The target was an antitoxin SocA-like Panacea domain-containing protein from bacteria.

Target sequence: MQPWYNSRKAAQIAAFFAIREGGRIAVLKAVKLIYLSERRFMNAFDSSMLRDQLVSMEHGPVNSITLNQINGLTDNKDEWSEFVTDREDHCYSIPNSGMNVDRLDELSRAEIQTLEETWTEFGHMDQWQIRDYTHDNCPEWEDPDFSSQPIPYSRVFKFLGKAEPEELEKKIVRERTLDAIFHT

Starting nanobody (the binder, numbered sequentially): QVQLQESGGGLVQPGGSLRLSCSASGSLSSFDSVGWYRQALGKQRELVANITLGGITNYIDSVKGRFTISRDNAKNMVYLQMNSLKPEDTAVYFCNALNFALLPGDDDGNYWGQGTQVTVSS

The predicted pose of the binder on its target:
Amino acid sequence: MQPWYNSRKAAQIAAFFAIREGGRIAVLKAVKLIYLSERRFMNAFDSSMLRDQLVSMEHGPVNSITLNQINGLTDNKDEWSEFVTDREDHCYSIPNSGMNVDRLDELSRAEIQTLEETWTEFGHMDQWQIRDYTHDNCPEWEDPDFSSQPIPYSRVFKFLGKAEPEELEKKIVRERTLDAIFHT
Amino acid sequence: QVQLQESGGGLVQPGGSLRLSCSASGSLSSFDSVGWYRQALGKQRELVANITLGGITNYIDSVKGRFTISRDNAKNMVYLQMNSLKPEDTAVYFCNALNFALLPGDDDGNYWGQGTQVTVSS
Repeated sequence: MQPWYNSRKAAQIAAFFAIREGGRIAVLKAVKLIYLSERRFMNAFDSSMLRDQLVSMEHGPVNSITLNQINGLTDNKDEWSEFVTDREDHCYSIPNSGMNVDRLDELSRAEIQTLEETWTEFGHMDQWQIRDYTHDNCPEWEDPDFSSQPIPYSRVFKFLGKAEPEELEKKIVRERTLDAIFHT
Repeated sequence: QVQLQESGGGLVQPGGSLRLSCSASGSLSSFDSVGWYRQALGKQRELVANITLGGITNYIDSVKGRFTISRDNAKNMVYLQMNSLKPEDTAVYFCNALNFALLPGDDDGNYWGQGTQVTVSS
């Protein structure tokens, strides 16, 4: 696991969308909502909630470490499983019906607001509609031609219209370094 | 279906090095995980190292600092460089590729090579 990556926080973001979907959500829909939430947060605050490694895939852009967690490919099961079940039938769920947004204590008010706004805008879409939306409306995504390809943070900031996208990317990298120190 | 073929195993002295290679009959970049497992005589198959989406590498503790996994997308190859080999590393090493389907109509993929023997003995 990357030392700067907060698995518990990522699980809470994933849980937020499962809660809003009624307790269970399609993985493809969730990963697009998570990506679009990051994009919205970057636009509003010049920062990232997870500082994940963003990649282009055939079905659109994703937060790659978070998708690996959803697929159970990493070591942080206790932190993750507190908020999100194992993947089943292309979905994941919250672990019990008593889970609510008040339990998501890794998320700031600004982050919760960003997730709420993303749900309001896109939550009515099914997984194919939201995937197609990201293909059409996330120009930082590049069709990977049989591979997953990194999406640099500067490319996202550029398409969001930021004046100094490379400097904002350097800020993301510095924030990762600070996160890694606090998680030692 | 994807066919995986390992090479590079053999007999080596303690402290020696080997480089395992795995070639695929199709693109490895479409997989959620590509990597190496090993199985010593009388033991269960265990993960050694993998590369997941985003280029994230993972290693079991017993090989950290000694083994390095890498991938060559142009050649559809994944490699395991094994340095400072110990008798405990003696096992059959298997290449693995794993895919979790995002769409309900598709099946997950879990593909294995035939294995290559690594023996560390003086």

All structures and effects on binding were computed, and none was tested experimentally.

## Design 1

S27->F (CDR1) and D106->E (CDR3) likely made a better binder than the starting sequence. Position 27 only grazed target F146 before and after. Whereas D106 had brushed target H90, the longer glutamate hydrogen-bonded to and rested against target H59, a plausible source of the gain. Both swaps were kept.

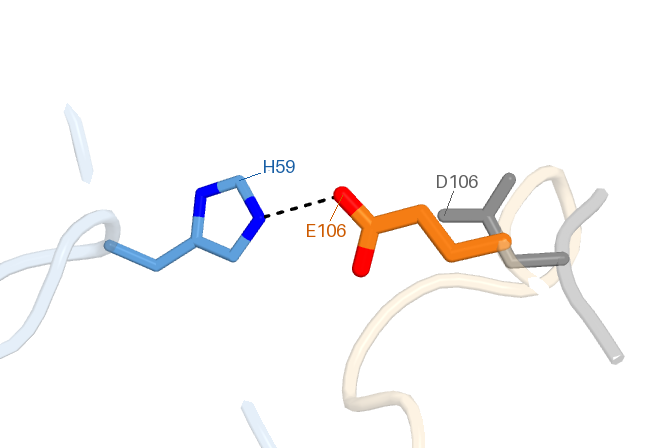
Binder D106->E near target H59, with the old side chain gray, the new one orange and target residues blue. Only one of the repeated predictions is pictured each time, with dashes for its possible hydrogen bonds; a bond that most other predictions lack is treated as absent in the text.

## Design 2

Predicted binding after L53->Q (CDR2) and F100->W (CDR3) was far worse than that of the running best. Leucine had contacted target V55, M57, S64 and L67, and phenylalanine target N71, L73 and R87. No reliable complex emerged, but polarity in a largely hydrophobic patch or the larger ring may have been responsible.

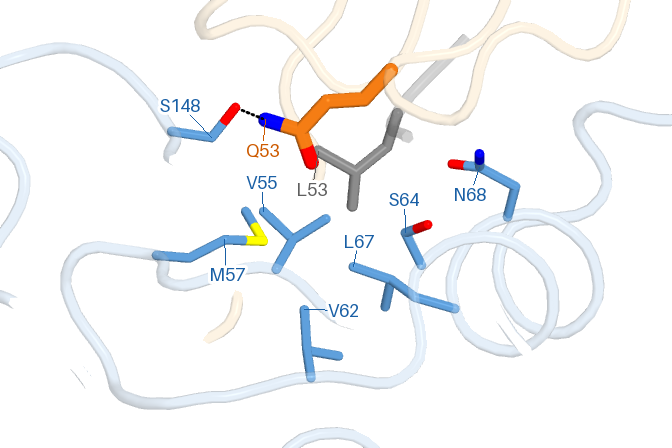
Binder L53->Q near target V55, M57, S64 and L67.

## Design 3

With S29->A (CDR1), T52->L (CDR2) and F100->L, predicted binding came out stronger than for the running best. A29 lost a hydrogen bond to target S147 but kept its backbone bond to S148. L52 traded a hydrogen bond to target N68 for packing, while L100 released target R87. Both leucines lay against target L73, suggesting that aliphatic chains suited this surface. All three swaps were carried forward.

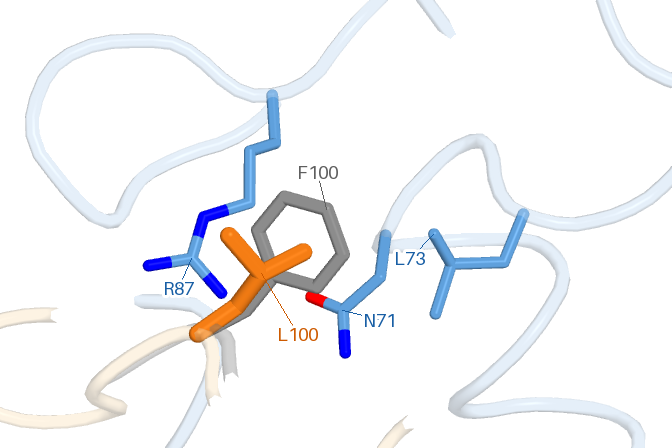
Binder F100->L near target N71, L73 and R87.

## Design 4

The L100->K, A101->G variant (CDR3) maintained its predicted affinity. Lysine still touched target N71 but left L73. Glycine preserved the hydrogen bond to target R87, which required only the binder's backbone. Neither swap was adopted.

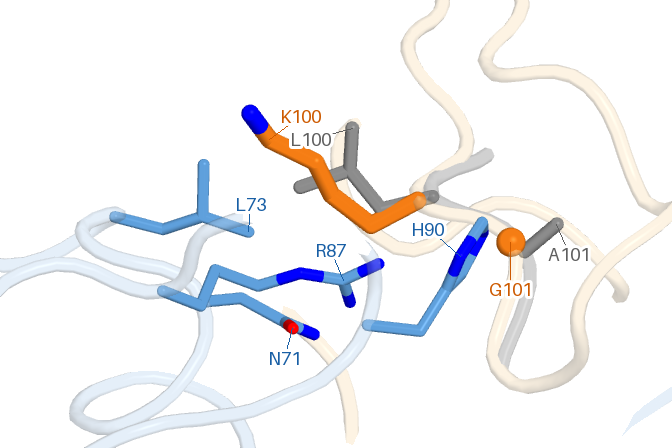
Binder L100->K and A101->G near target N71, L73, R87 and H90.

## Design 5

G54->K (CDR2) and L103->F (CDR3) likely made a far poorer binder than the running best. G54 had skimmed target Q53, V55 and S64, and L103 had nestled among target L28, H59, Q127 and W128. The variant could not be placed with confidence; either larger side chain may have lacked room.

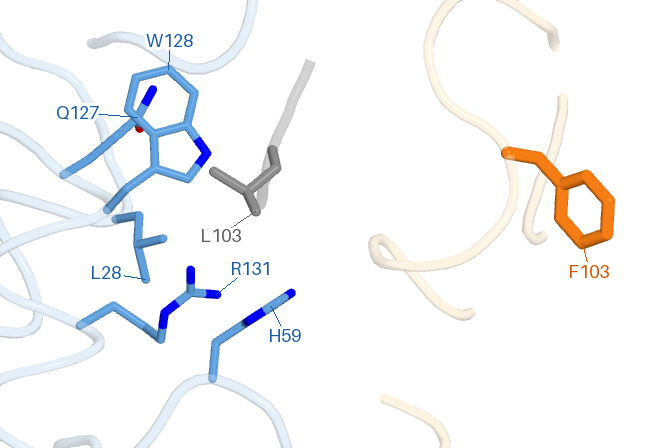
Binder L103->F, overlaid on the earlier design's pose, near target L28, H59, Q127 and W128.

## Design 6

Modelled binding after L52->I and N58->P (CDR2) was far worse than that of the running best. Isoleucine retained target N68 and L73, and proline lost only a marginal contact with target M1. Elsewhere, binder A29 lost its bond to target S148. Proline, which constrains the backbone, may have distorted the binder.

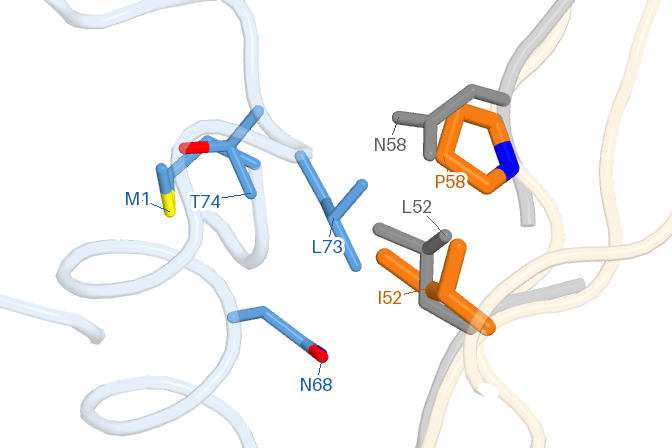
Binder L52->I and N58->P near target M1, N68 and L73.

## Design 7

With S30->G (CDR1) and P104->F (CDR3), predicted binding came out weaker than for the running best. Position 30 remained peripheral, near target F146 and S147. Phenylalanine added target C91 and Q127 to proline's contact with H90, so local packing did not explain the decline. Both swaps could have loosened their loops.

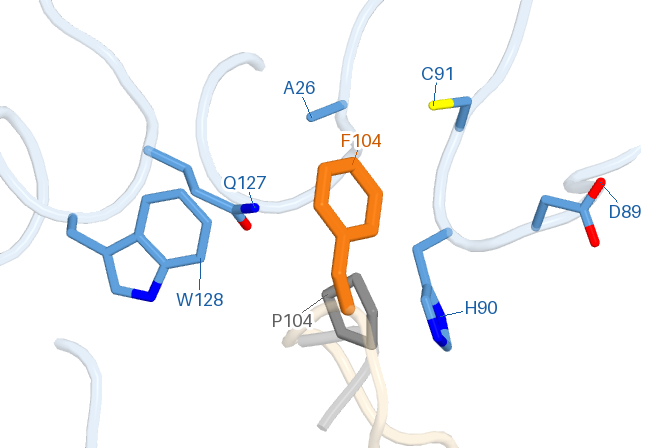
Binder P104->F near target H90, C91 and Q127.

## Design 8

The D32->S (CDR1), N58->Q variant's predicted affinity increased. Serine, like aspartate, only brushed target N68, N71 and L73. Glutamine, longer than the asparagine that had grazed target M1, hydrogen-bonded to the backbone of target L73 and D75. Binder D108 also regained a salt bridge to target R87, lost in design 3. These bonds may explain the gain, and both swaps were kept.

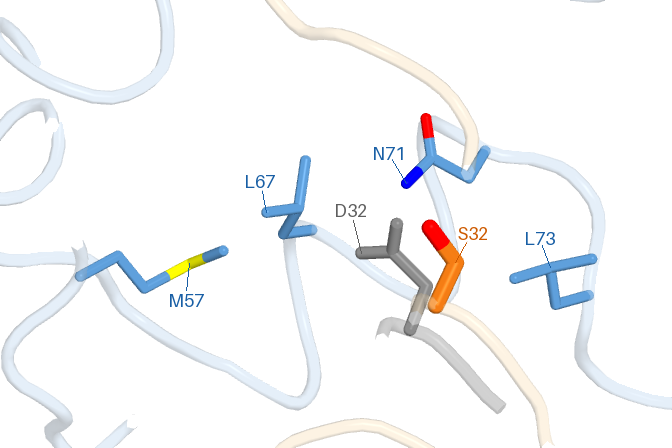
Binder D32->S near target N71 and L73.

## Design 9

L53->W and L100->N likely made a far poorer binder than the running best. Tryptophan kept target M57 but exchanged L67 for S148, and asparagine left target L73. Because K100 had given up that same contact without evident cost, the bulky indole was the more plausible cause.

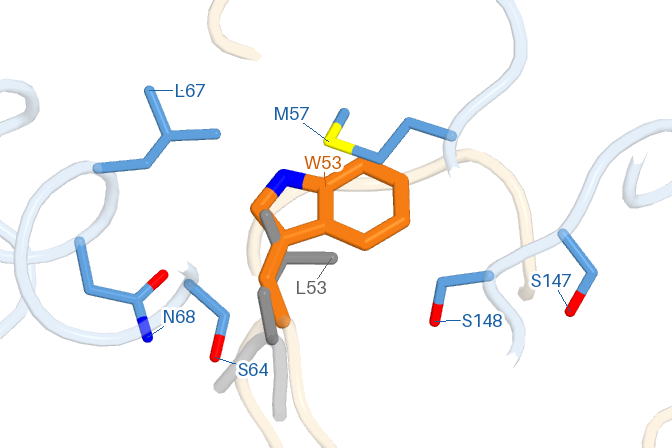
Binder L53->W near target M57, L67 and S148.

## Design 10

Predicted binding after L53->M and P104->R was worse than that of the running best. Methionine held target M57 but not L67. Arginine kept target H90 and formed a salt bridge with D89, yet binder E106 detached from target H59. As in design 7, replacing proline may have unsettled CDR3.

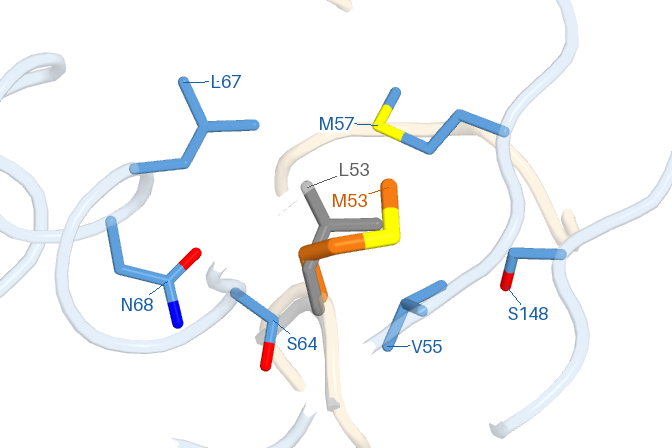
Binder L53->M near target M57, L67 and N68.

## Design 11

With L52->V, I56->Q (CDR2) and E106->R, modelled binding came out weaker than for the running best. The shorter valine no longer reached target L73, and glutamine left target Q2 and I65 for M1. Arginine removed a like-charge approach to target E58 but forfeited the hydrogen bond to H59. Any of these losses could have contributed.

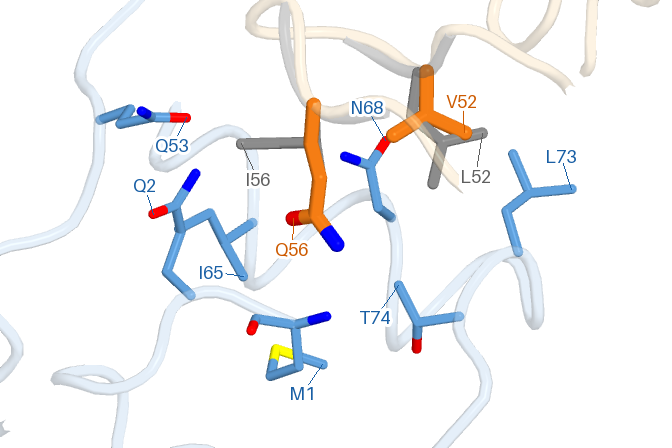
Binder I56->Q and L52->V near target M1, Q2, I65 and L73.

## Design 12

The G54->T, A101->D variant's predicted affinity decreased sharply. Threonine pressed against target S64, which glycine had only skimmed, and neighboring binder L53 lost target L67. Aspartate retained the backbone bonds to target R87 and H90. Crowding at position 54 would fit design 5 too, although a cost from the added charge was not excluded.

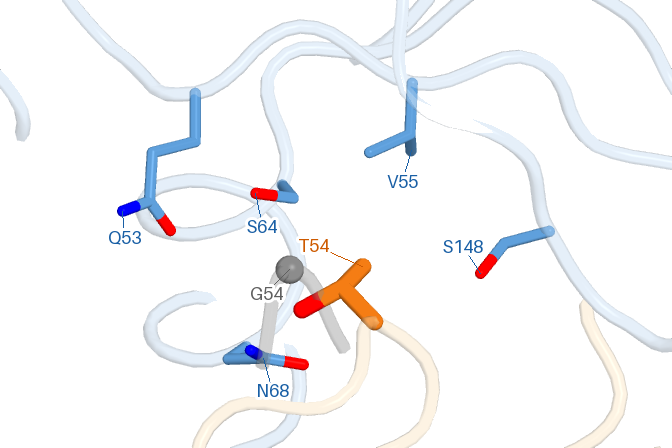
Binder G54->T near target Q53, V55 and S64.

## Design 13

F27->S and L53->I likely left the binder on par with the running best. Serine replaced the ring's packing on target F146 with a hydrogen bond to that residue's backbone. Isoleucine lost target L67 but kept M57 and the backbone bond to N68, so L67 contact appeared dispensable. Neither swap was retained.

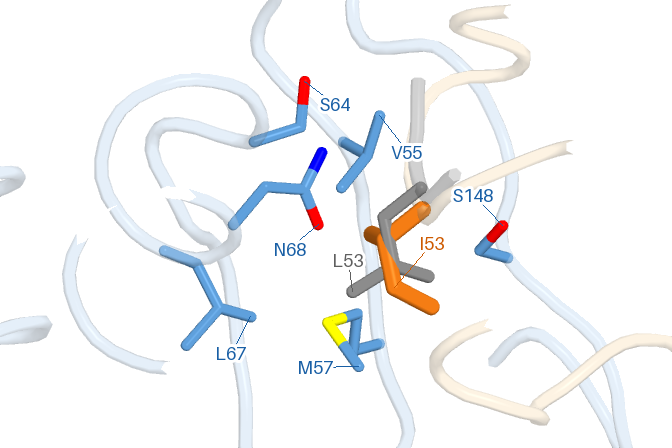
Binder L53->I near target M57, L67 and N68.

## Design 14

Predicted binding after S33->A (CDR1) and L53->I matched that of the running best. Neither serine nor alanine at position 33 engaged the target consistently, and isoleucine again held target M57 and N68. The running best stood.

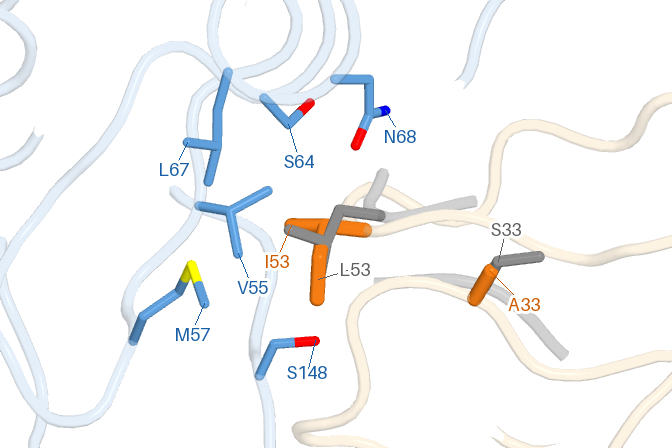
Binder L53->I and S33->A, shown with target M57, L67 and N68.

## Design 15

With F27->S, S30->G and L53->I, predicted binding came out about equal to the running best, which was retained. S27 lost steady contact with target F146, G30 only grazed target S147, and I53 behaved as before. Comparison with design 13 suggested that glycine was harmless here, pointing to P104->F as the liability in design 7.

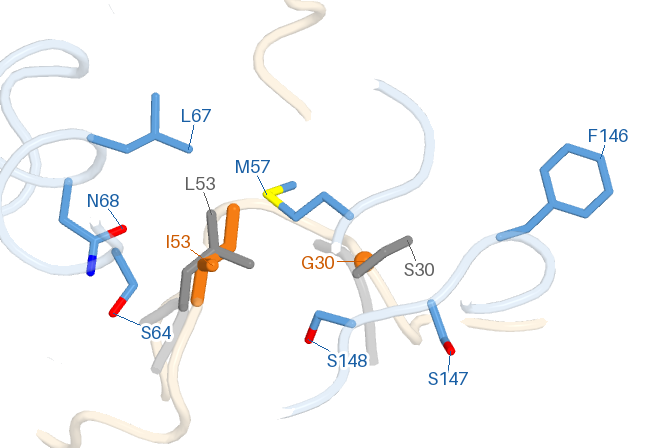
Binder L53->I and S30->G near target M57, F146 and S147.

## Design 16

The L53->I, L103->R variant's predicted affinity decreased. Arginine kept target W128 but lost L28, H59, Q127 and the backbone bond to H90. Since I53, which again held target M57, had been tolerated repeatedly, the likelier cause was a long, charged side chain in a site suited to leucine.

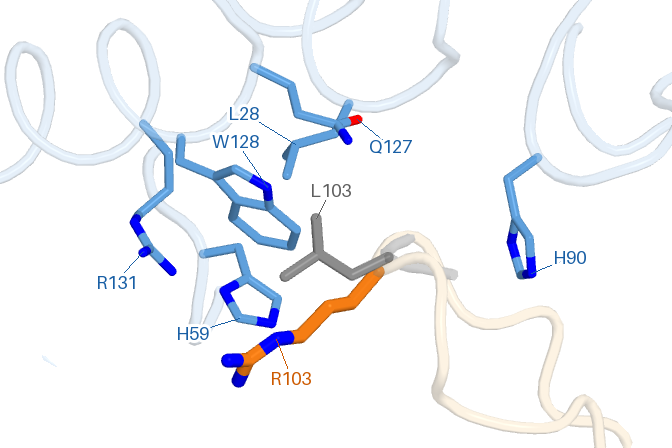
Binder L103->R near target L28, H59, Q127 and W128.

## Design 17

S30->I and L53->I gave a binder expected to perform like the running best. I30 contacted target F146 in place of S147, and I53 again lacked target L67. The added hydrophobic surface at position 30 brought no evident benefit, and neither swap was kept.

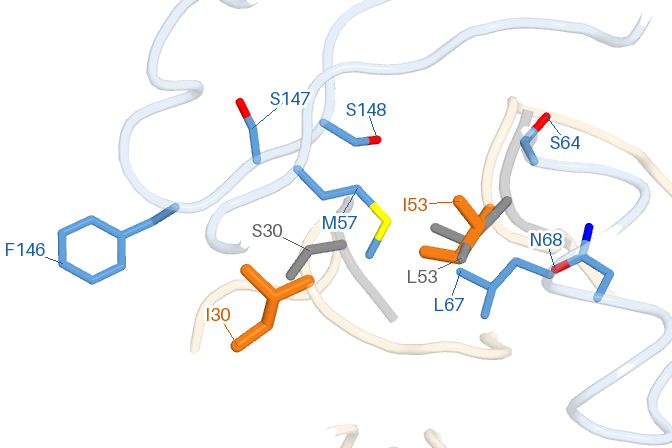
Binder L53->I and S30->I near target M57, F146 and S147.

## Design 18

Modelled binding after S30->Q, L52->G and L103->I was far worse than that of the running best. Glutamine left target S147 and only brushed F146. Glycine abandoned target N68 and L73, and binder L53 lost its backbone bond to N68. Isoleucine kept target H59 and W128 but lost L28, Q127 and H90. Weakened packing in both CDR2 and CDR3 probably contributed.

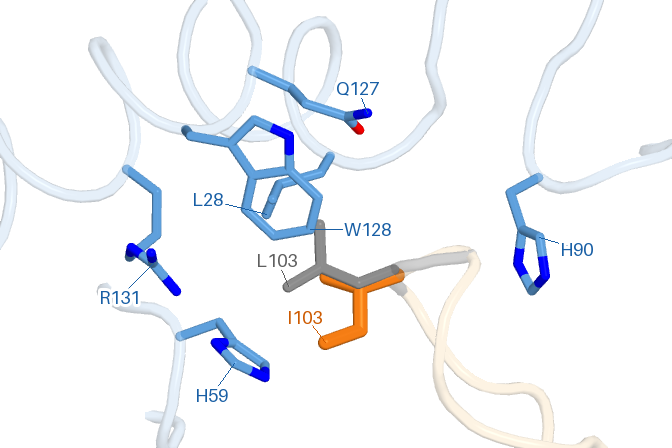
Binder L103->I near target L28, H59, Q127 and W128.

## Overall best and target preferences

Design 8 was the best overall and was predicted to bind far better than the starting nanobody. It carried S27->F, S29->A, D32->S, T52->L, N58->Q, F100->L and D106->E.

Final sequence: QVQLQESGGGLVQPGGSLRLSCSASGFLASFSSVGWYRQALGKQRELVANILLGGITQYIDSVKGRFTISRDNAKNMVYLQMNSLKPEDTAVYFCNALNLALLPGEDDGNYWGQGTQVTVSS

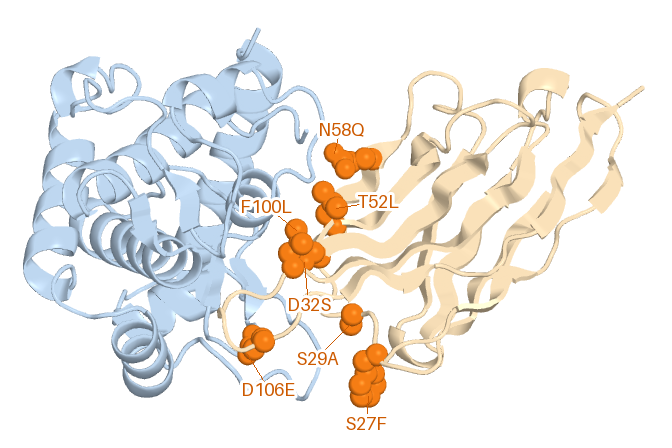
The final complex, with the target pale blue, the binder pale orange and side chains that differ from the start as orange spheres.

The predictions favored medium-sized aliphatic side chains at the heart of the interface: binder L52 against target N68 and L73, leucine or isoleucine at 53 against target M57, and L103 among target L28, H59, Q127 and W128. Binder I56, L100 and L102 added packing, although position 100 accepted lysine. Polar support came from binder Q58 to the backbone of target L73 and D75, E106 to target H59, and D108 to target R87. Backbone bonds joined binder positions 29, 53 and 101 to target S148, N68 and R87/H90, respectively. Binder positions 27, 30 and 33 were permissive.

The predictions argued against shrinking binder L52, placing bulky or polar residues at 53, introducing proline at 58, and replacing G54, L103 or P104. These cautions remained inferences, because every design combined swaps.